Student: The target is the XcbB/CpsF family capsular polysaccharide biosynthesis protein from Lactococcus lactis.

Target sequence: MQELIAKTAEEEGILRENILCAGSSRGGMGALYHGLLGNYALVSMDPVVDRSPWLQSADVQLMFDCIPVSFVDKLNQLLEKTNLSAEKIQVITSPQVPITYPFIIQLKTWKLALKTYRMKLADEQFDYQPYGGKMHGDFVNRNIPLLLMKINEFLYGCDSIENTIDEKTL

Starting minibinder: LKLYNFSSFFFVVIFILPNDDDNVVIILFDDDDDDDDDDDRELFAELLREEFPDRRLRFRRHR

Tutor: All the structures and binding outcomes we discuss are computed predictions, not measurements.

Student: What happens with Asp22 to Arg and Leu47 to Ile in the binder?

Tutor: The pair gives a large predicted gain and becomes the parent, the design on which further mutations are made. Loop position 22 makes no lasting target contact with either residue. In the binder's helix, Ile47 rests against target Leu148, as leucine does. Elsewhere, binder Asp31 gains a salt bridge to target Arg26. Isoleucine's branching may fit better, but this variant cannot separate the two mutations.

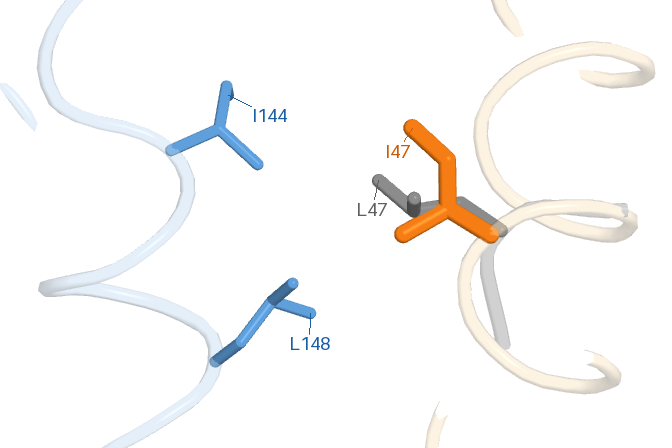
Leu47 to Ile beside target Ile144 and Leu148, with the old side chain gray, the new one orange and target residues blue. Here and below, any dashes link polar atoms that lie close in one sampled model; only those that persist from model to model count as bonds in the text.

Student: And Leu1 to Met with Phe10 to Val?

Tutor: That variant is a poorer predicted binder, so the parent stays. Position 1 has no steady contact either way. Phe10, on the binder's first strand, lies against target Gly23, Ser24, Ile144 and Leu147. Valine keeps the backbone hydrogen bond to target Ser24 but loses the packing, and may be too short for this site.

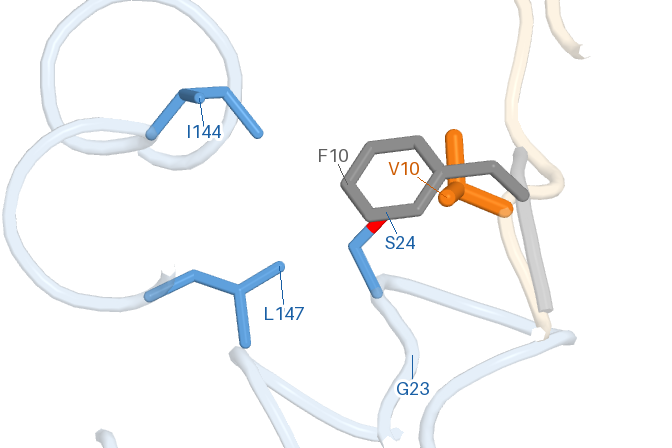
Phe10 to Val among target Gly23, Ser24, Ile144 and Leu147.

Student: What about Phe10 to Arg with Pro18 to Asp?

Tutor: It is strongly disfavored by the calculation. No reliable bound arrangement emerges, so the new contacts are unknown. Arginine would bring charge into Phe10's largely nonpolar site, and aspartate would replace a loop proline that touches target Gly13. Either could be costly.

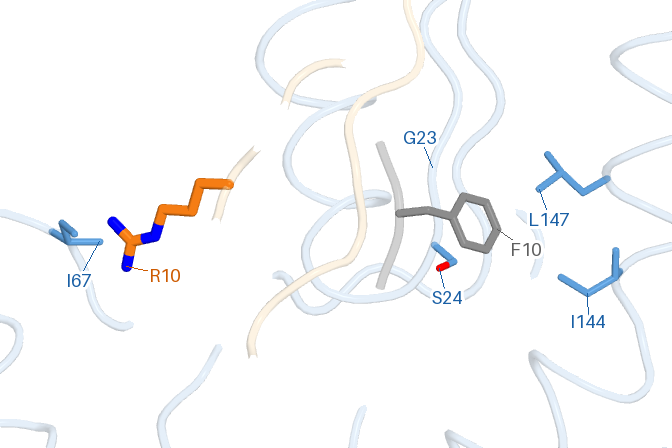
Phe10 to Arg, overlaid on the parent's pose, near target Gly23, Ser24, Ile144 and Leu147.

Student: How does Phe15 to Met fare with Arg55 to Ser?

Tutor: It is a large predicted loss, and the binder sits differently. In the parent, Phe15 on the first strand nestles among target Ile5, Thr8, Ile14 and Ile19, while loop residue Arg55 hydrogen bonds to the backbone of target Leu155 and leans on Tyr156. Met15 only grazes target Ile151, and Ser55 holds no contact. Weakening two separate anchors may be what lets the binder move.

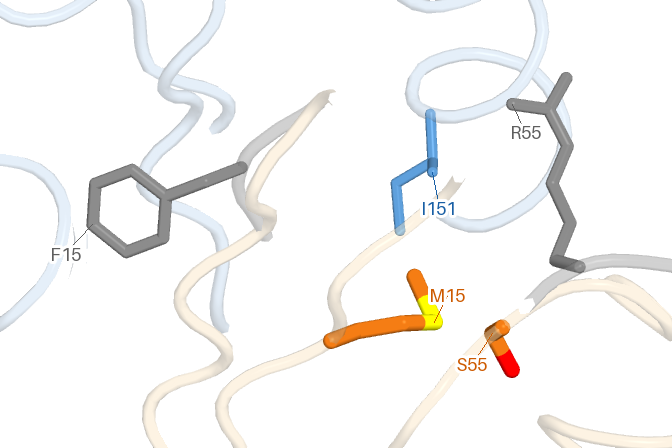
Phe15 to Met and Arg55 to Ser, with the parent overlaid on the new pose and target Ile151 shown.

Student: What does Phe15 to Tyr do alone?

Tutor: It is predicted to diminish binding sharply. Tyrosine keeps the ring's neighbors, adds target Ala9 and hydrogen bonds to the backbone of target Ile5, so its own contacts do not explain the result. Burying a hydroxyl may cost more than that bond repays. Elsewhere, binder Arg60 loses its salt bridge to target Glu12.

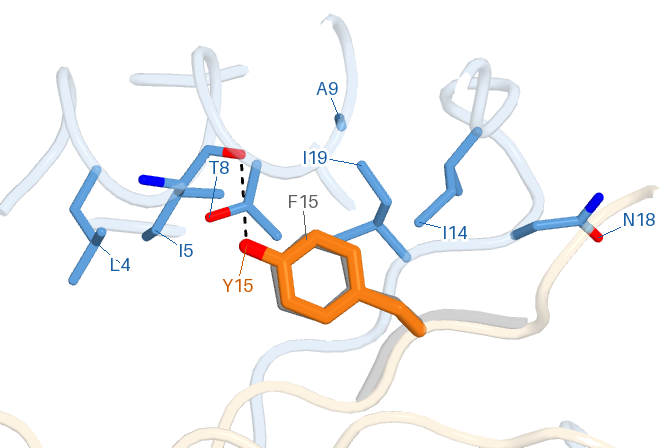
Phe15 to Tyr among target Ile5, Thr8, Ala9, Ile14 and Ile19.

Student: And Tyr4 to Leu with Arg55 to Asn?

Tutor: The variant is far inferior by the score and cannot be placed on the target with confidence. The parent's Tyr4, in a loop, covers target Ile144 and Pro145, while Arg55 reaches target Leu155 and Tyr156. Both replacements are shorter and may fail to span those gaps, though their effects cannot be told apart.

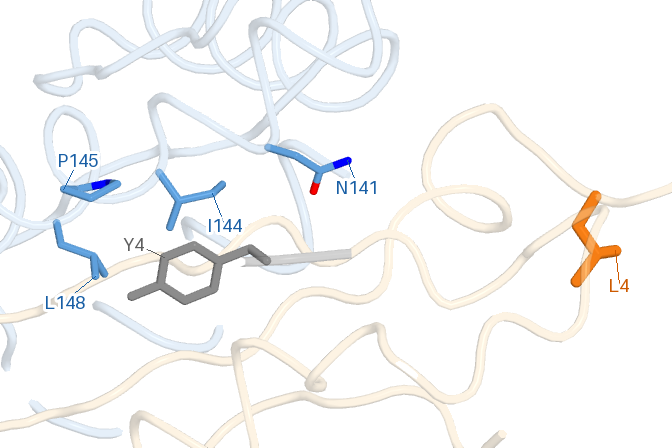
Tyr4 to Leu, overlaid on the parent's pose, near target Asn141, Ile144, Pro145 and Leu148.

Student: What comes of Phe9 to Pro with His62 to Ser?

Tutor: A large predicted loss, with no dependable model of the complex. Phe9, just before the first strand, normally touches target Arg26 and Gly27, and His62 on the third strand meets target Leu4. Both rings are removed, and proline could also distort the backbone leading into the first strand.

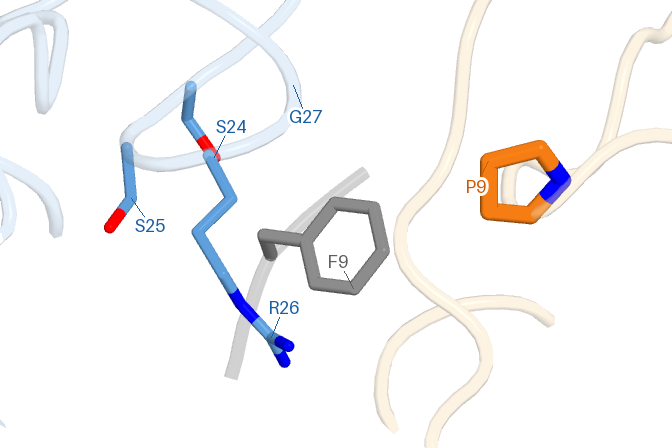
Phe9 to Pro, overlaid on the parent's pose, near target Ser24, Ser25, Arg26 and Gly27.

Student: And Phe9 to Ser by itself?

Tutor: It is a much poorer predicted binder, again with uncertain placement. This parent seems to rely on the ring lying against target Arg26 and Gly27, so proline's rigidity is not needed to explain the previous result.

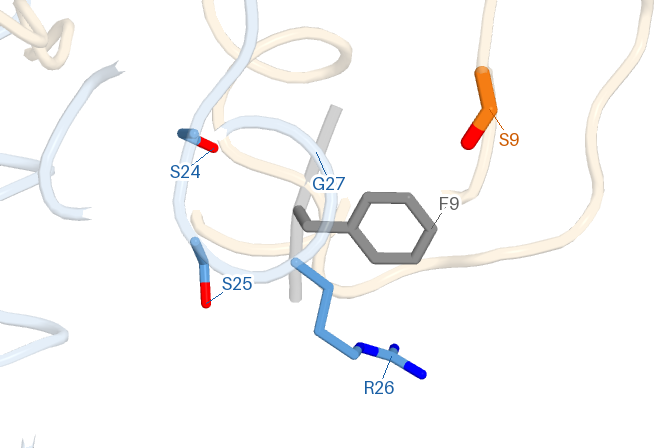
Phe9 to Ser, overlaid on the parent's pose, near target Ser24, Ser25, Arg26 and Gly27.

Student: What about Val25 to Lys?

Tutor: That is predicted to boost binding, and the variant becomes the parent. Valine, on the second strand, has no stable target contact. Lysine lays its long chain against target Thr8 and forms a salt bridge with Glu12, which loses its pairing with binder Arg60. Reach and positive charge probably both suit this acidic spot on the target helix.

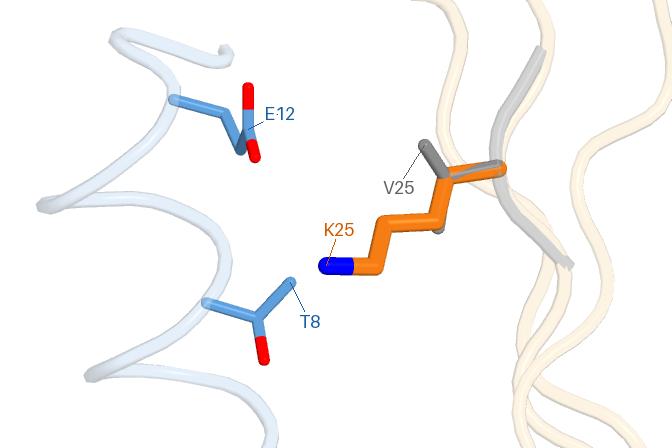
Val25 to Lys beside target Thr8 and Glu12.

Student: How does Phe9 to Ser do with Phe10 to Leu?

Tutor: Predicted binding is about unchanged, and the parent is kept. Ser9 touches target Ser25 and Arg26. Leu10 retains the backbone hydrogen bonds to target Ser24 without phenylalanine's packing, so that packing is apparently dispensable here. Binder Lys25 or Leu10 may be why serine is now tolerated, but the contacts do not settle it.

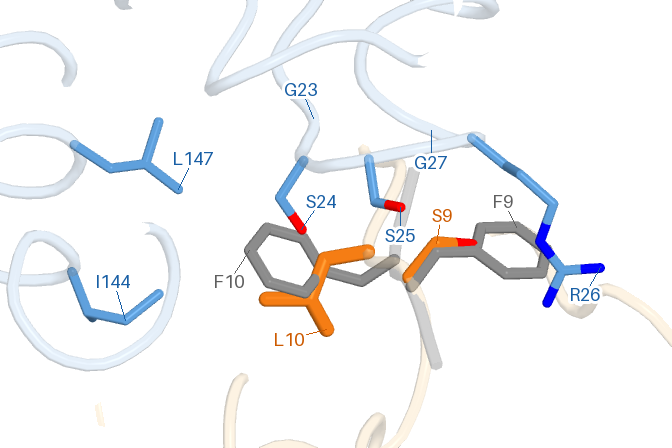
Phe9 to Ser and Phe10 to Leu near target Ser24, Ser25, Arg26, Ile144 and Leu147.

Student: And Ser7 to Asp with Asp54 to Gly?

Tutor: The calculation strongly disfavors these loop mutations. Position 7 has no persistent contact before or after. Asp54 touches and hydrogen bonds to target Tyr156, whereas glycine does neither, and binder Phe52 also loses that tyrosine. A loosened loop is a plausible cause, although the new charge at position 7 may contribute.

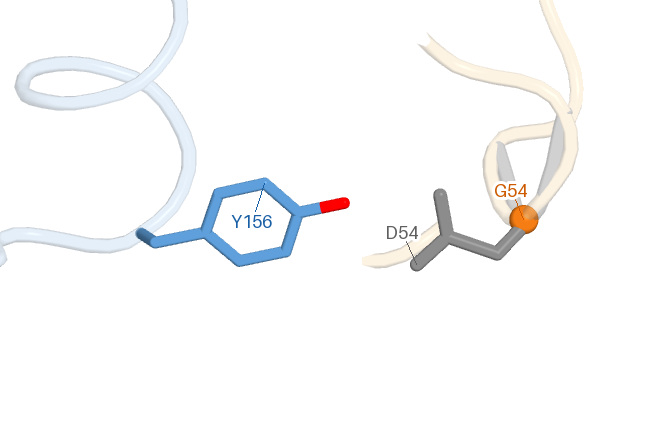
Asp54 to Gly beside target Tyr156.

Student: What happens with Ser8 to Tyr and Phe15 to Val?

Tutor: They bring a large predicted loss. Loop position 8 only brushes the target with either residue. Val15 keeps target Ile14 but gives up Ile5, Thr8 and Ile19, and binder Lys25 slips off target Thr8. Valine probably underfills a site where neither methionine nor tyrosine has matched phenylalanine.

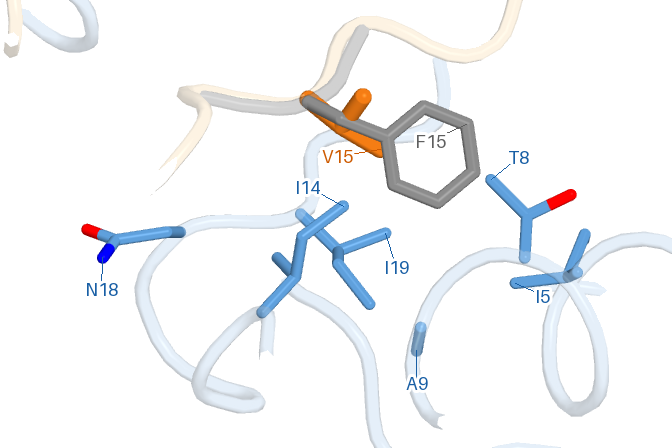
Phe15 to Val among target Ile5, Thr8, Ile14 and Ile19.

Student: And Phe9 to Ser with Phe11 to Gln?

Tutor: This variant is a better predicted binder and is carried forward as the parent. Ser9 still touches target Arg26. On the first strand, Gln11 keeps target Met1, Gly27 and Gly30 while releasing Ala31 and His34. Binder Asp34 gains a salt bridge to target Arg26, and binder Phe44 reaches target Ile151. Smaller polar residues may let the binder settle better, but neither mutation is tested alone in this background.

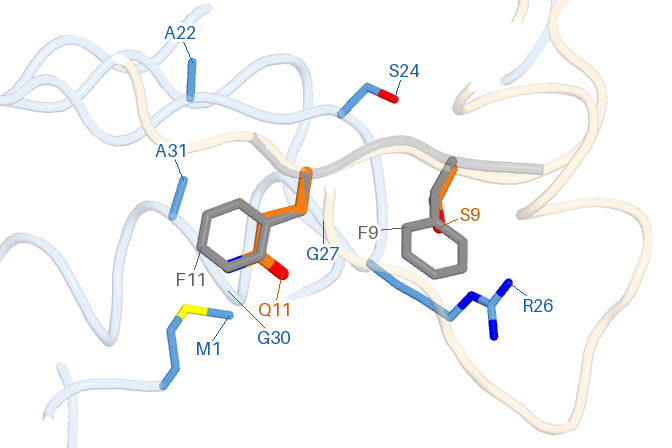
Phe9 to Ser and Phe11 to Gln near target Met1, Arg26, Gly27, Gly30 and Ala31.

Student: What about Val12 to Phe with His62 to Val?

Tutor: By the score it is far inferior, and the binder shifts. Val12 sits against target Ala22 and pairs with its backbone, strand to strand. Phenylalanine loses that hydrogen bond and only skims the area. Since Val62 preserves histidine's contact with target Leu4, excess bulk at position 12 is the likelier cause.

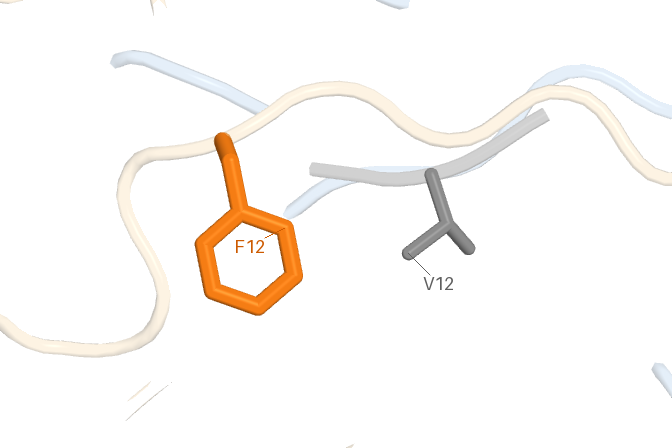
Val12 to Phe, with the parent overlaid on the new pose.

Student: How does Ile47 to Leu fare?

Tutor: Restoring the starting residue is predicted to diminish binding. Leucine here loses target Leu148 and makes only glancing contact with Ile144, while binder Ser8 and Asp34 lose their bonds to target Arg26. The side chains are equal in size, so shape seems to matter. This supports a role for Ile47 in the first variant's predicted gain.

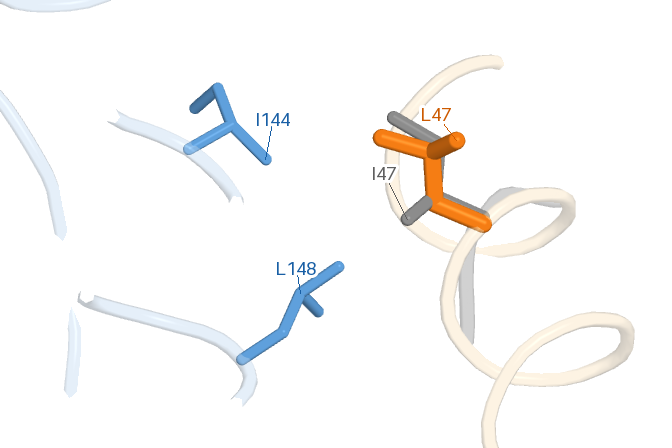
Ile47 to Leu beside target Ile144 and Leu148.

Student: And Ile27 to Val with Arg60 to Gly?

Tutor: That pair is disfavored by the calculation. Ile27, on the second strand, presses against target Leu4 and Thr8, while the shorter valine scarcely reaches Leu4. Arg60, on the third strand, lightly touches the same residues, and glycine loses them. Binder Lys25 also loses its salt bridge to target Glu12. Thinner packing or a more flexible sheet could be responsible.

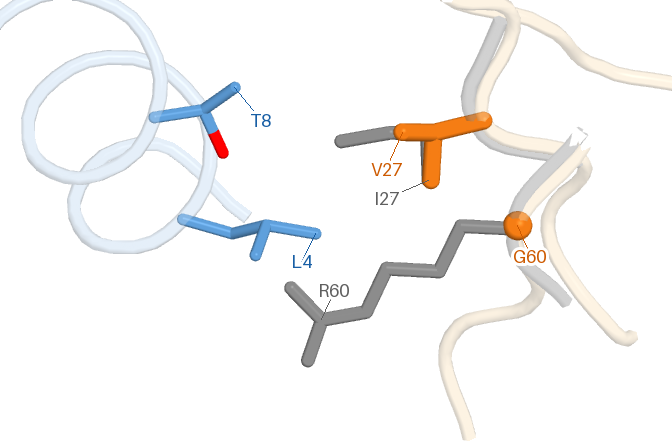
Ile27 to Val and Arg60 to Gly near target Leu4 and Thr8.

Student: What does Ile27 to Ala do with Phe52 to Leu?

Tutor: It makes a much poorer predicted binder, with no trustworthy bound structure. Alanine is probably too short for target Leu4 and Thr8. Loop residue Phe52 spans target Ile151, Asn152, Leu155 and Tyr156, a broad patch that leucine may not cover. Neither mutation can be singled out.

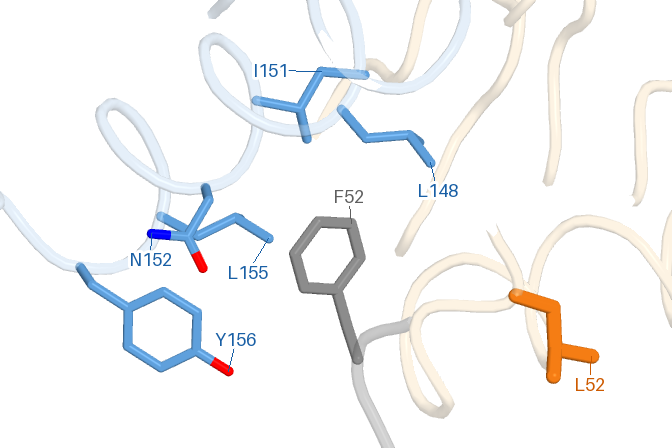
Phe52 to Leu, overlaid on the parent's pose, near target Ile151, Asn152, Leu155 and Tyr156.

Student: Which design is best overall?

Tutor: The one carrying Phe9 to Ser, Phe11 to Gln, Asp22 to Arg, Val25 to Lys and Leu47 to Ile. It is a far better predicted binder than the start, with a confidently modelled interface.

Its sequence: LKLYNFSSSFQVVIFILPNDDRNVKIILFDDDDDDDDDDDRELFAEILREEFPDRRLRFRRHR

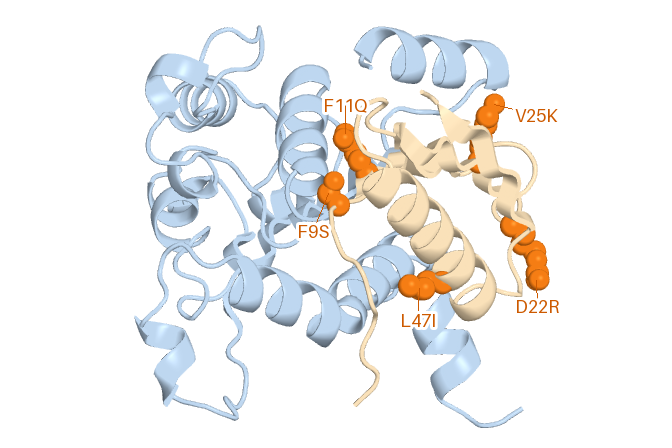
The final complex, with the target pale blue, the binder pale orange and side chains that differ from the start as orange spheres.

Student: So what does this target want from a binder?

Tutor: The predictions favor a strand whose backbone pairs with target Ser24, Ala22, Leu20 and Asn18 through binder positions 10, 12, 14 and 16. Along it, they favor compact Val12 and, most clearly, Phe15. Position 10 seems to suit a sizeable nonpolar residue, while 9 and 11 can be polar in the right background.

On one side, the favored design sets Ile27 against target Leu4 and Thr8, and positive Lys25 against target Glu12. On the other, it covers target Ile144 with Tyr4, Leu148 with branched Ile47, and the patch around Tyr156 with aromatic Phe52 and hydrogen bonds from Asp54 and Arg55. Acidic binder residues 31, 34 and 37 pair with target Arg26.

The calculations argue against a hydroxyl on Phe15 and leucine at 47. Less certainly, since these mutations come in pairs, they also disfavor charge at 10, bulk at 12, and shorter side chains at 4, 15, 27, 52, 54 and 55.